Side-chain swaps in a nanobody designed against a mycobacterial YCII-related domain-containing protein

Target, a YCII-related domain-containing protein from Mycobacterium: MSTSAHQSALGVGHEVLYFVFSELAGQEPDAIFARLDDHLKFLSQLSSDGILVMGGPLETAEGANSGNGIYVVRAESLAAAEQIVARDPLHQSGIRIPRVNRWNRKKDWSTLPGPGERPWSS

Starting nanobody (numbered sequentially along the chain): QVQLQESGGGLVQAGGSLRLSCAGSGRTLDPLEMAWFRQAPGKEREFVSSISSDGTNTVYRDSVKGRFTIARDNAANAVYLQMNSLKPEDTAVYYCAAFDLEDLKAYWGQGTQVTVSS

The two are predicted to dock like this:
């Protein structure tokens, strides 16, 4: 029995996804508007294909537009995730540079122990 | 689904002022990030200014900072661009845009011509 590329080594309560931190390459935050329409179309297509899990823009600590964003994708491997992410118009234009990491997402938080049973407090 | 209609463009002398309006219909603009873009003949469309859905975060292209002001009026379902100290280089078709980050969609108006004569 082989472990699927989507199955986490932390067990069945976790799944493997790919976390994308998409950061400005030194431009001002408004640079993203040059490709924002194309970027939204790209994400919409990933969502329609069942690839996009979640995402959104980031703010600075002061609550301003940072020009950075994050999103999470399904892929068969880190290399496959990197190829998907390379097609993002904000990355192709050089406005943003992605960092892609394998992410072991905990799927279910509803099984936290009751009072006196919490593992992190013991 | 939102429709955007710009107005307020025209011919103005350098140093003059214009106020562009963008009226939304079909749905409220309240949850949308709104922006103005412009396109001069033979050039790519470029960002001018944006305003966040709650109106607290505005962004301006460097070449218009201090001269242009974006504002939104939720009661009127409208966004405005006040353009002061206009220069011939501001000549372009100006487009209103709405970005729905929940639905991953962008909406565009038809554009209004601004011409600044020297």
């Amino acid at each position: 029995m082989s472990t699927s590329a989507h199955q986490s080594a932390l067990g069945v309560g976790h799944e493997v996804l790919y976390f994308v931190f998409s950061e400005l390459a030194g431009q001002e935050p408004d640079a993203i508007f040059a490709r924002l329409d194309d970027h939204l179309k790209f994400l919409s297509q990933l969502s329609s294909d069942g690839i996009l899990v979640m995402g959104g823009p980031l703010e600075t600590a002061e609550g301003a537009n940072s020009g950075n964003g994050i999103y999470v994708v399904r892929a068969e491997s880190l290399a496959a995730a990197e190829q998907i992410v390379a097609r993002d118009p904000l990355h192709q234009s050089g406005i943003r540079i992605p960092r892609v990491n394998r992410w072991n997402r905990k799927k279910d938080w509803s099984t936290l122990p009751g009072p006196g049973e919490r593992p992190w407090s013991s | 689904q939102v429709q955007l209609q710009e107005s307020g463009g025209g011919l103005v002398q350098a140093g003059g002022s214009l106020r562009l309006s963008c009226a939304g219909s079909g749905r409220t603009l309240d949850p949308l990030e709104m922006a103005w873009f412009r396109q001069a003949p033979g050039k790519e469309r470029e960002f001018v200014s944006s305003i966040s859905s709650d109106g607290t975060n505005t962004v301006y292209r460097d070449s218009v900072k201090g001269r242009f002001t974006i504002a939104r009026d939720n009661a009127a379902n409208a966004v405005y661009l006040q353009m002061n100290s206009l220069k011939p280089e501001d000549t372009a078709v100006y487009y209103c845009a709405a970005f729905d980050l929940e639905d991953l969609k962008a909406y565009w108006g038809q554009g209004t011509q601004v011409t600044v004569s020297s």

All structures and outcomes below come from computational predictions of the binding interface, and none was measured.

1. Grafting Asn57→Tyr and Val59→Glu onto CDR2 of the starting design, the initial baseline, loosened its predicted grip on the target. Asn57 had grazed the target's Gly63–Asn65 loop, and Val59 had rested against target Asp30. The mutant could not be placed with confidence. Glu59 may have been repelled by Asp30, although the two swaps were not separated.

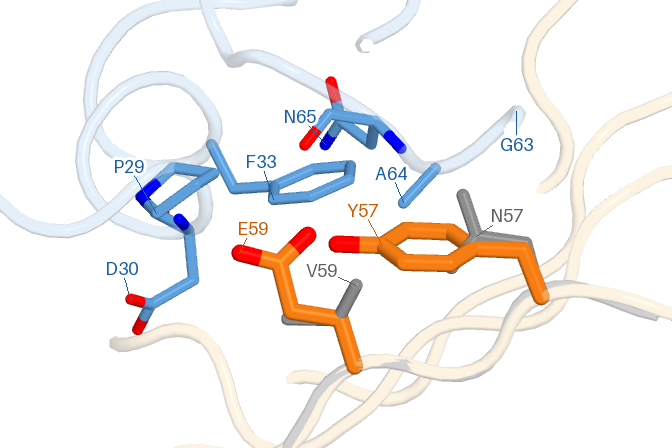
Asn57→Tyr and Val59→Glu laid onto the baseline pose near target Asp30 and Gly63–Asn65, with old side chains in gray, new ones in orange and target residues in blue. The close-ups each come from a single predicted structure, whose polar contacts are dashed; the discussion ignores those that don't recur across predictions.

2. The CDR3 pair Leu101→Ile and Leu104→Phe counted as a loss for predicted binding. Leu101 had lain against target Leu40, and Leu104 against target Leu43 and Ser44. Both swaps preserved hydrophobicity, yet no reliable pose emerged, suggesting that shape mattered at one or both positions.

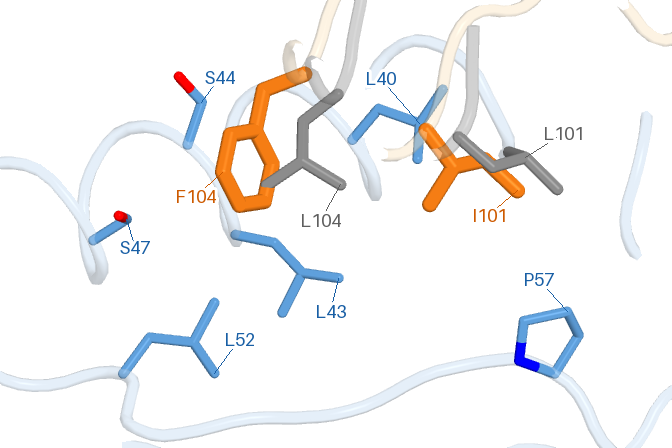
Leu101→Ile and Leu104→Phe laid onto the baseline pose near target Leu40, Leu43 and Ser44.

3. In the predictions, Glu33→Ile in CDR1 appeared to boost binding. The glutamate had only brushed the target's Phe33, whereas isoleucine packed against it, and the nanobody's Phe99 and Trp108 gained packing contacts with target Asp37. A nonpolar side chain probably suited the aromatic ring better than a carboxylate did. This mutant became the baseline.

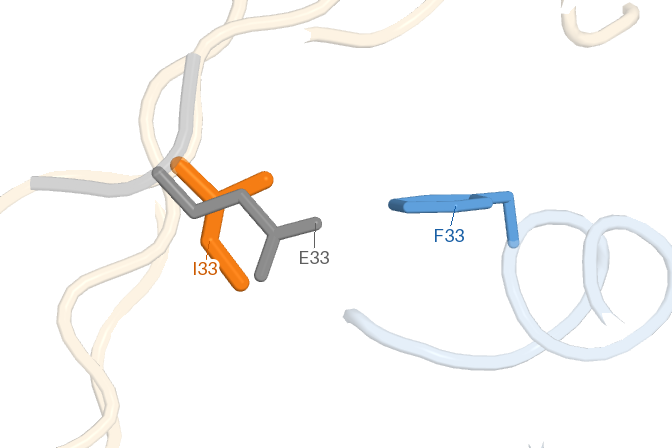
Glu33→Ile beside target Phe33.

4. Introducing Ser50→Asp into CDR2 greatly loosened the modelled grip. Ser50 had sat against target Phe33, and with aspartate there the complex had no dependable pose. Burying a charge against a hydrophobic ring was the likely cost.

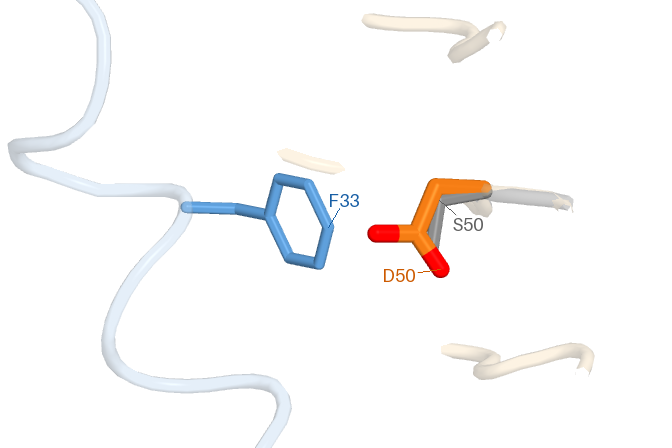
Ser50→Asp laid onto the baseline pose beside target Phe33.

5. Val59→Tyr in CDR2 with Ala106→Ser in CDR3 proved a gain for predicted binding. Valine had reached only target Asp30, while tyrosine also packed against target Pro29 and Asn65 and hydrogen-bonded to the Asn65 backbone. Ser106 replaced alanine's packing on target Asp37 with a hydrogen bond, as the nanobody's Trp108 lost its own bond to that residue. Either new hydroxyl-bearing side chain could have helped, and both were carried into the baseline.

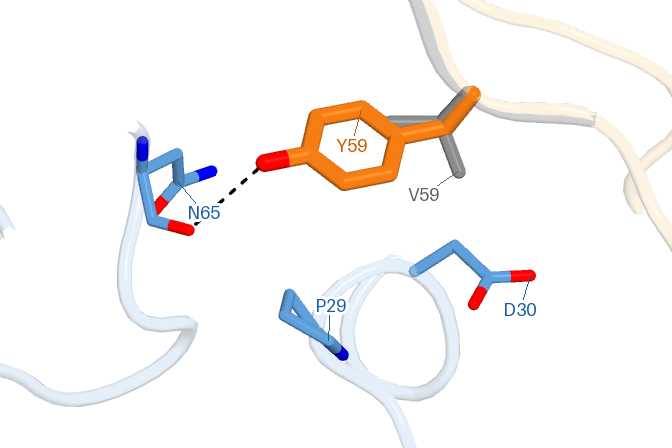
Val59→Tyr beside target Pro29, Asp30 and Asn65.

6. By the calculations, Phe99→Ile in CDR3 appeared to compromise binding severely. Phenylalanine had spanned target Phe33, Leu36, Asp37 and Leu40. Isoleucine retained only Phe33, and the nanobody adopted a different pose. The broad ring evidently bridged this helical surface in a way that a shorter, branched side chain could not.

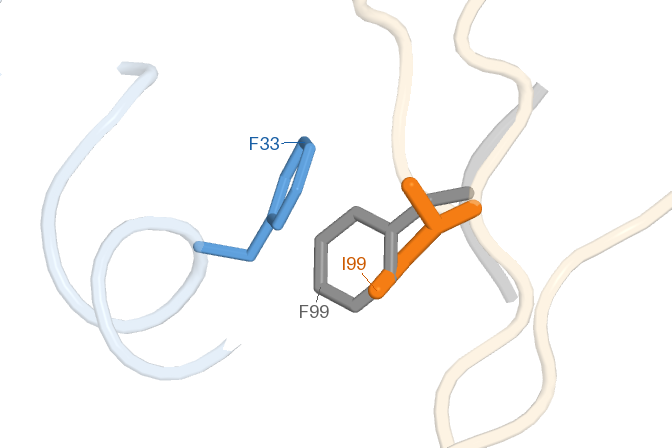
Phe99→Ile beside target Phe33, with the baseline nanobody laid onto the mutant's pose.

7. Placing Ser106→Asp on the baseline sharply weakened its predicted hold. The CDR3 serine had hydrogen-bonded to target Asp37, and the mutant gave no trustworthy arrangement. Aspartate presumably removed a hydrogen-bond donor while setting two negative charges side by side.

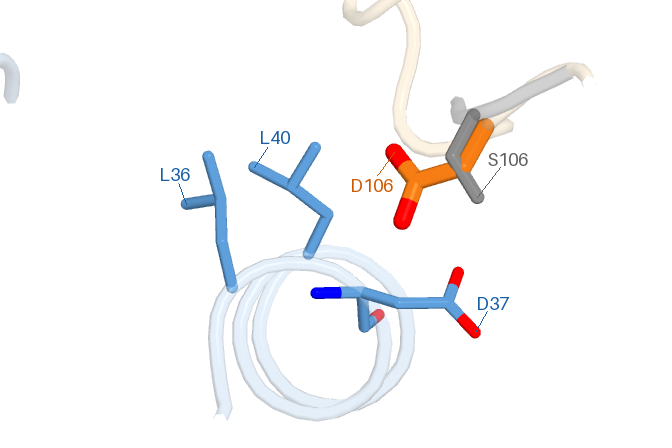
Ser106→Asp laid onto the baseline pose near target Leu36, Asp37 and Leu40.

8. Asn57→Phe in CDR2 with Asp103→Asn in CDR3 came out ahead in predicted binding. Asn57 had by then been packing against target Ala64, and phenylalanine covered both Gly63 and Ala64, whose small size plausibly let a flat ring approach the backbone. Position 103 made no persistent target contact in either form, although an indirect benefit from removing its charge could not be excluded. Both swaps entered the baseline.

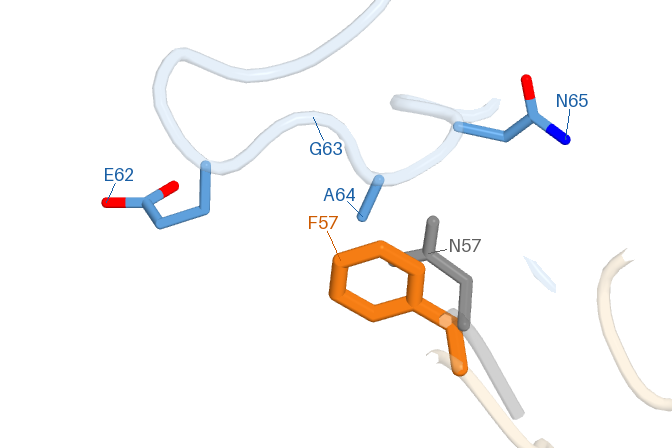
Asn57→Phe beside target Glu62, Gly63, Ala64 and Asn65.

9. According to the models, Ser50→Thr in CDR2 with Leu104→Gln in CDR3 appeared to impair binding greatly. Ser50 had contacted target Phe33, and Leu104 had covered target Leu43 and Ser44, but the mutant's placement was uncertain. Threonine's extra methyl may have crowded the ring, or glutamine may have been too polar to partner Leu43.

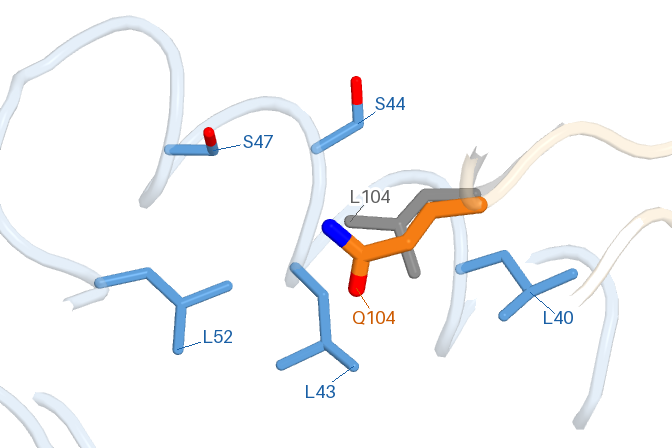
Leu104→Gln laid onto the baseline pose near target Leu40, Leu43 and Ser44.

10. Grafting Ser52→Asn onto the baseline left its predicted grip about the same. Neither side chain at this CDR2 position touched the target consistently, which probably explained the tolerance. Ser52 was retained.

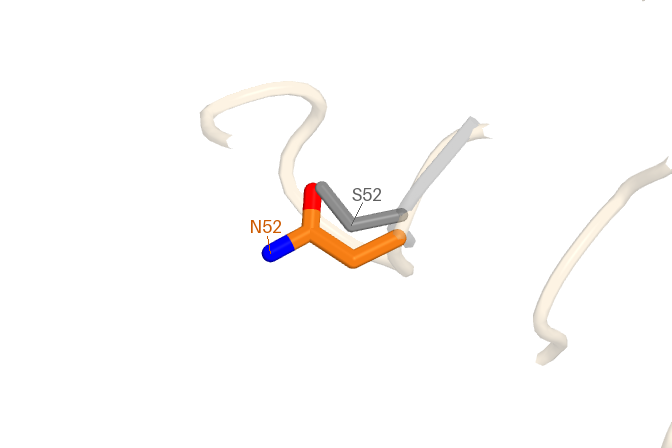
Ser52→Asn, with no target residue close enough to be drawn.

11. Phe57→His in CDR2 with Ser106→Tyr in CDR3 amounted to a large loss for predicted binding. Phe57 had covered target Gly63 and Ala64, and Ser106 had bonded to target Asp37. No convincing pose remained. Histidine offered a smaller, more polar ring, while tyrosine may have been too bulky for a site that had accommodated alanine and serine. Their separate effects were unresolved.

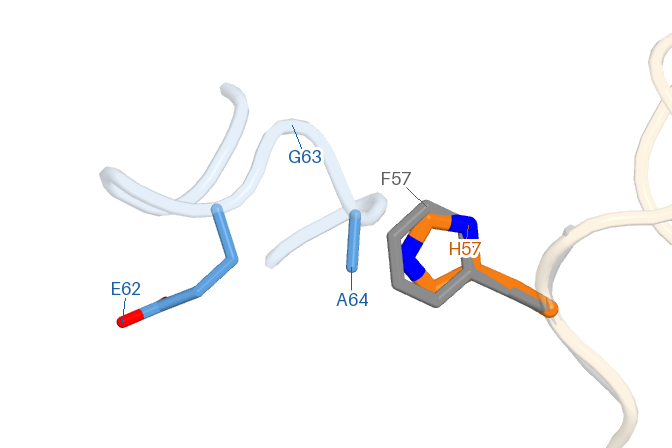
Phe57→His laid onto the baseline pose near target Glu62, Gly63 and Ala64.

12. In the computed comparison, Ile33→Lys in CDR1 appeared to damage binding severely. Isoleucine had packed against the target's Phe33, whereas the lysine mutant had no well-defined placement. Taken with the earlier glutamate, this suggested that the site preferred a nonpolar side chain to a charge of either sign.

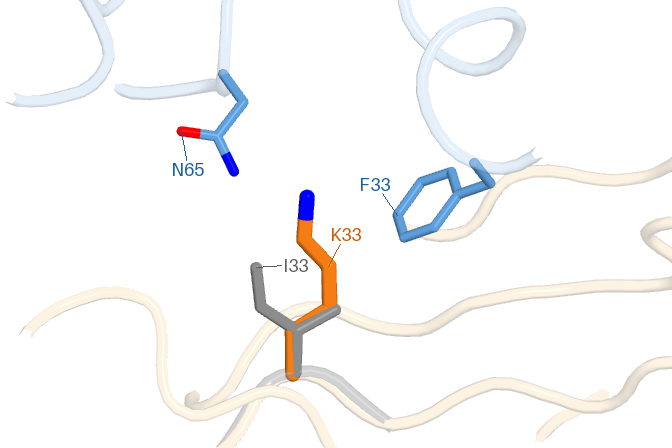
Ile33→Lys laid onto the baseline pose near target Phe33 and Asn65.

13. Applying the CDR2 reversion Tyr59→Val loosened the modelled grip. In this baseline, tyrosine's only steady partner was target Asp30, which valine also contacted, so the contacts did not explain the difference. The single swap nevertheless supported a contribution from Tyr59 to the gain in mutant 5.

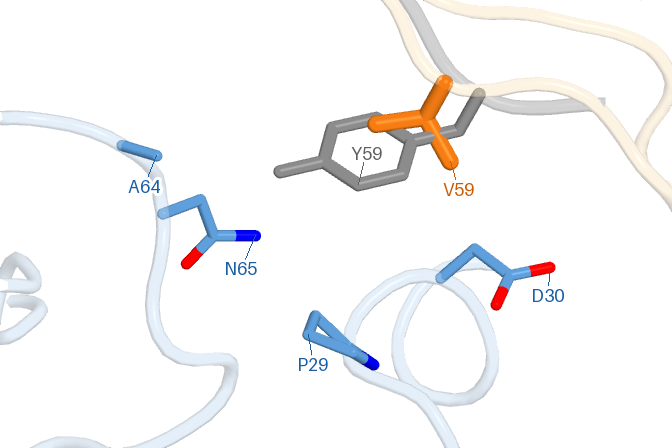
Tyr59→Val near target Pro29, Asp30, Ala64 and Asn65.

14. The CDR2 pair Ser50→Val and Tyr59→Phe was a major setback for predicted binding. Val50 still met target Phe33, and Phe59 still met target Asp30. However, the nanobody's Ile33 and Phe99 both lost contact with target Phe33, and its Leu101 lost a contact with target Pro57. The bulkier valine may have pushed the target ring away from its other partners, though loss of the tyrosine hydroxyl could also have mattered.

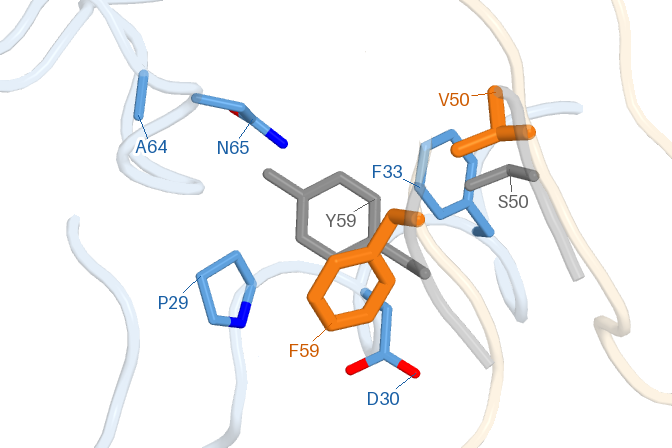
Ser50→Val and Tyr59→Phe near target Pro29, Asp30, Phe33, Ala64 and Asn65.

15. As modelled, Phe57→Leu in CDR2 appeared to compromise binding. Leucine kept the contact with target Ala64 but gave up Gly63. Hydrophobicity alone therefore seemed insufficient, and the flat ring probably covered this loop more fully.

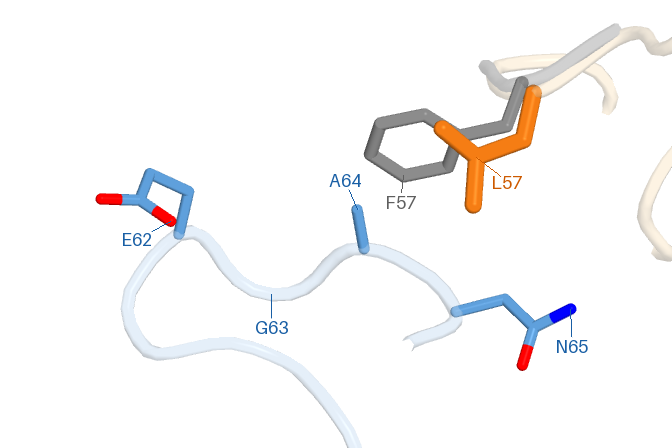
Phe57→Leu beside target Glu62, Gly63, Ala64 and Asn65.

16. Combining Ile33→Leu in CDR1 with Tyr59→Val in CDR2 greatly weakened the predicted hold. Ile33 had packed against the target's Phe33 and Tyr59 against its Asp30, and the mutant could not be positioned reliably. Because Tyr59→Val alone had cost less, leucine probably added to the loss, perhaps through its different branching.

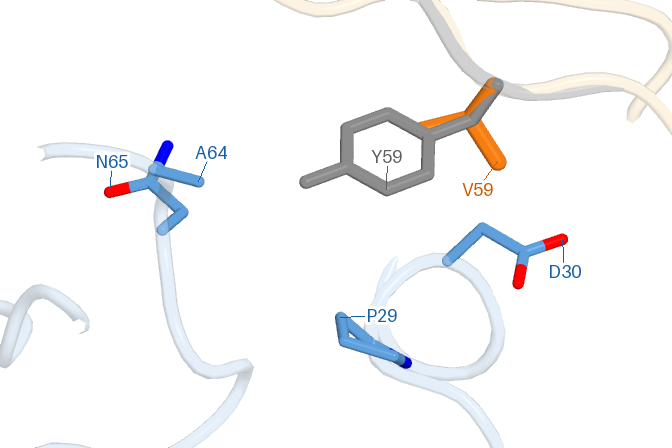
Tyr59→Val laid onto the baseline pose near target Pro29, Asp30, Ala64 and Asn65.

The best design overall was mutant 8, which carried Glu33→Ile, Asn57→Phe, Val59→Tyr, Asp103→Asn and Ala106→Ser. It was predicted to bind far better than the starting nanobody, and its interface was modelled with confidence.

Final nanobody: QVQLQESGGGLVQAGGSLRLSCAGSGRTLDPLIMAWFRQAPGKEREFVSSISSDGTFTYYRDSVKGRFTIARDNAANAVYLQMNSLKPEDTAVYYCAAFDLENLKSYWGQGTQVTVSS

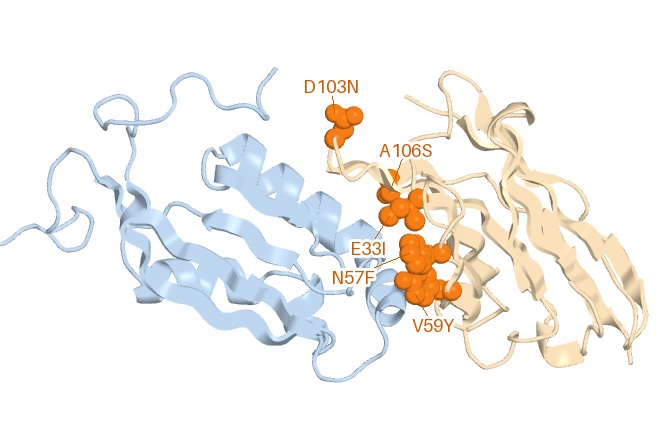
The whole final complex, with the target in pale blue, the nanobody in pale orange and side chains that differ from the start as orange spheres.

The predictions favored a largely hydrophobic enclosure around target Phe33, formed by the nanobody's Ile33, Ser50 and Phe99 together with framework Phe37 and Phe47. Position 99 did best with an aromatic ring that also reached target Leu36, Asp37 and Leu40. Position 50 appeared to need a small, uncharged side chain, although only its aspartate replacement was tested alone. Further along the target's helical surface, the models favored retaining Leu101 against target Leu40 and Pro57, and Leu104 against target Leu43 and Ser44.

At target Asp37, the favored arrangement was a small hydrogen-bond donor, Ser106, with framework Trp108 packed alongside. In CDR2, aromatic rings were preferred, with Phe57 over target Gly63 and Ala64 and Tyr59 against target Asp30. Nanobody positions 52 and 103 made no steady contact. The predictions argued against charges beside target Phe33, acidic side chains facing target Asp37 and possibly Asp30, and aliphatic replacements for the rings at nanobody positions 57, 59 and 99. Added bulk at positions 50 and 106 also looked unfavorable, though that evidence came mostly from paired swaps.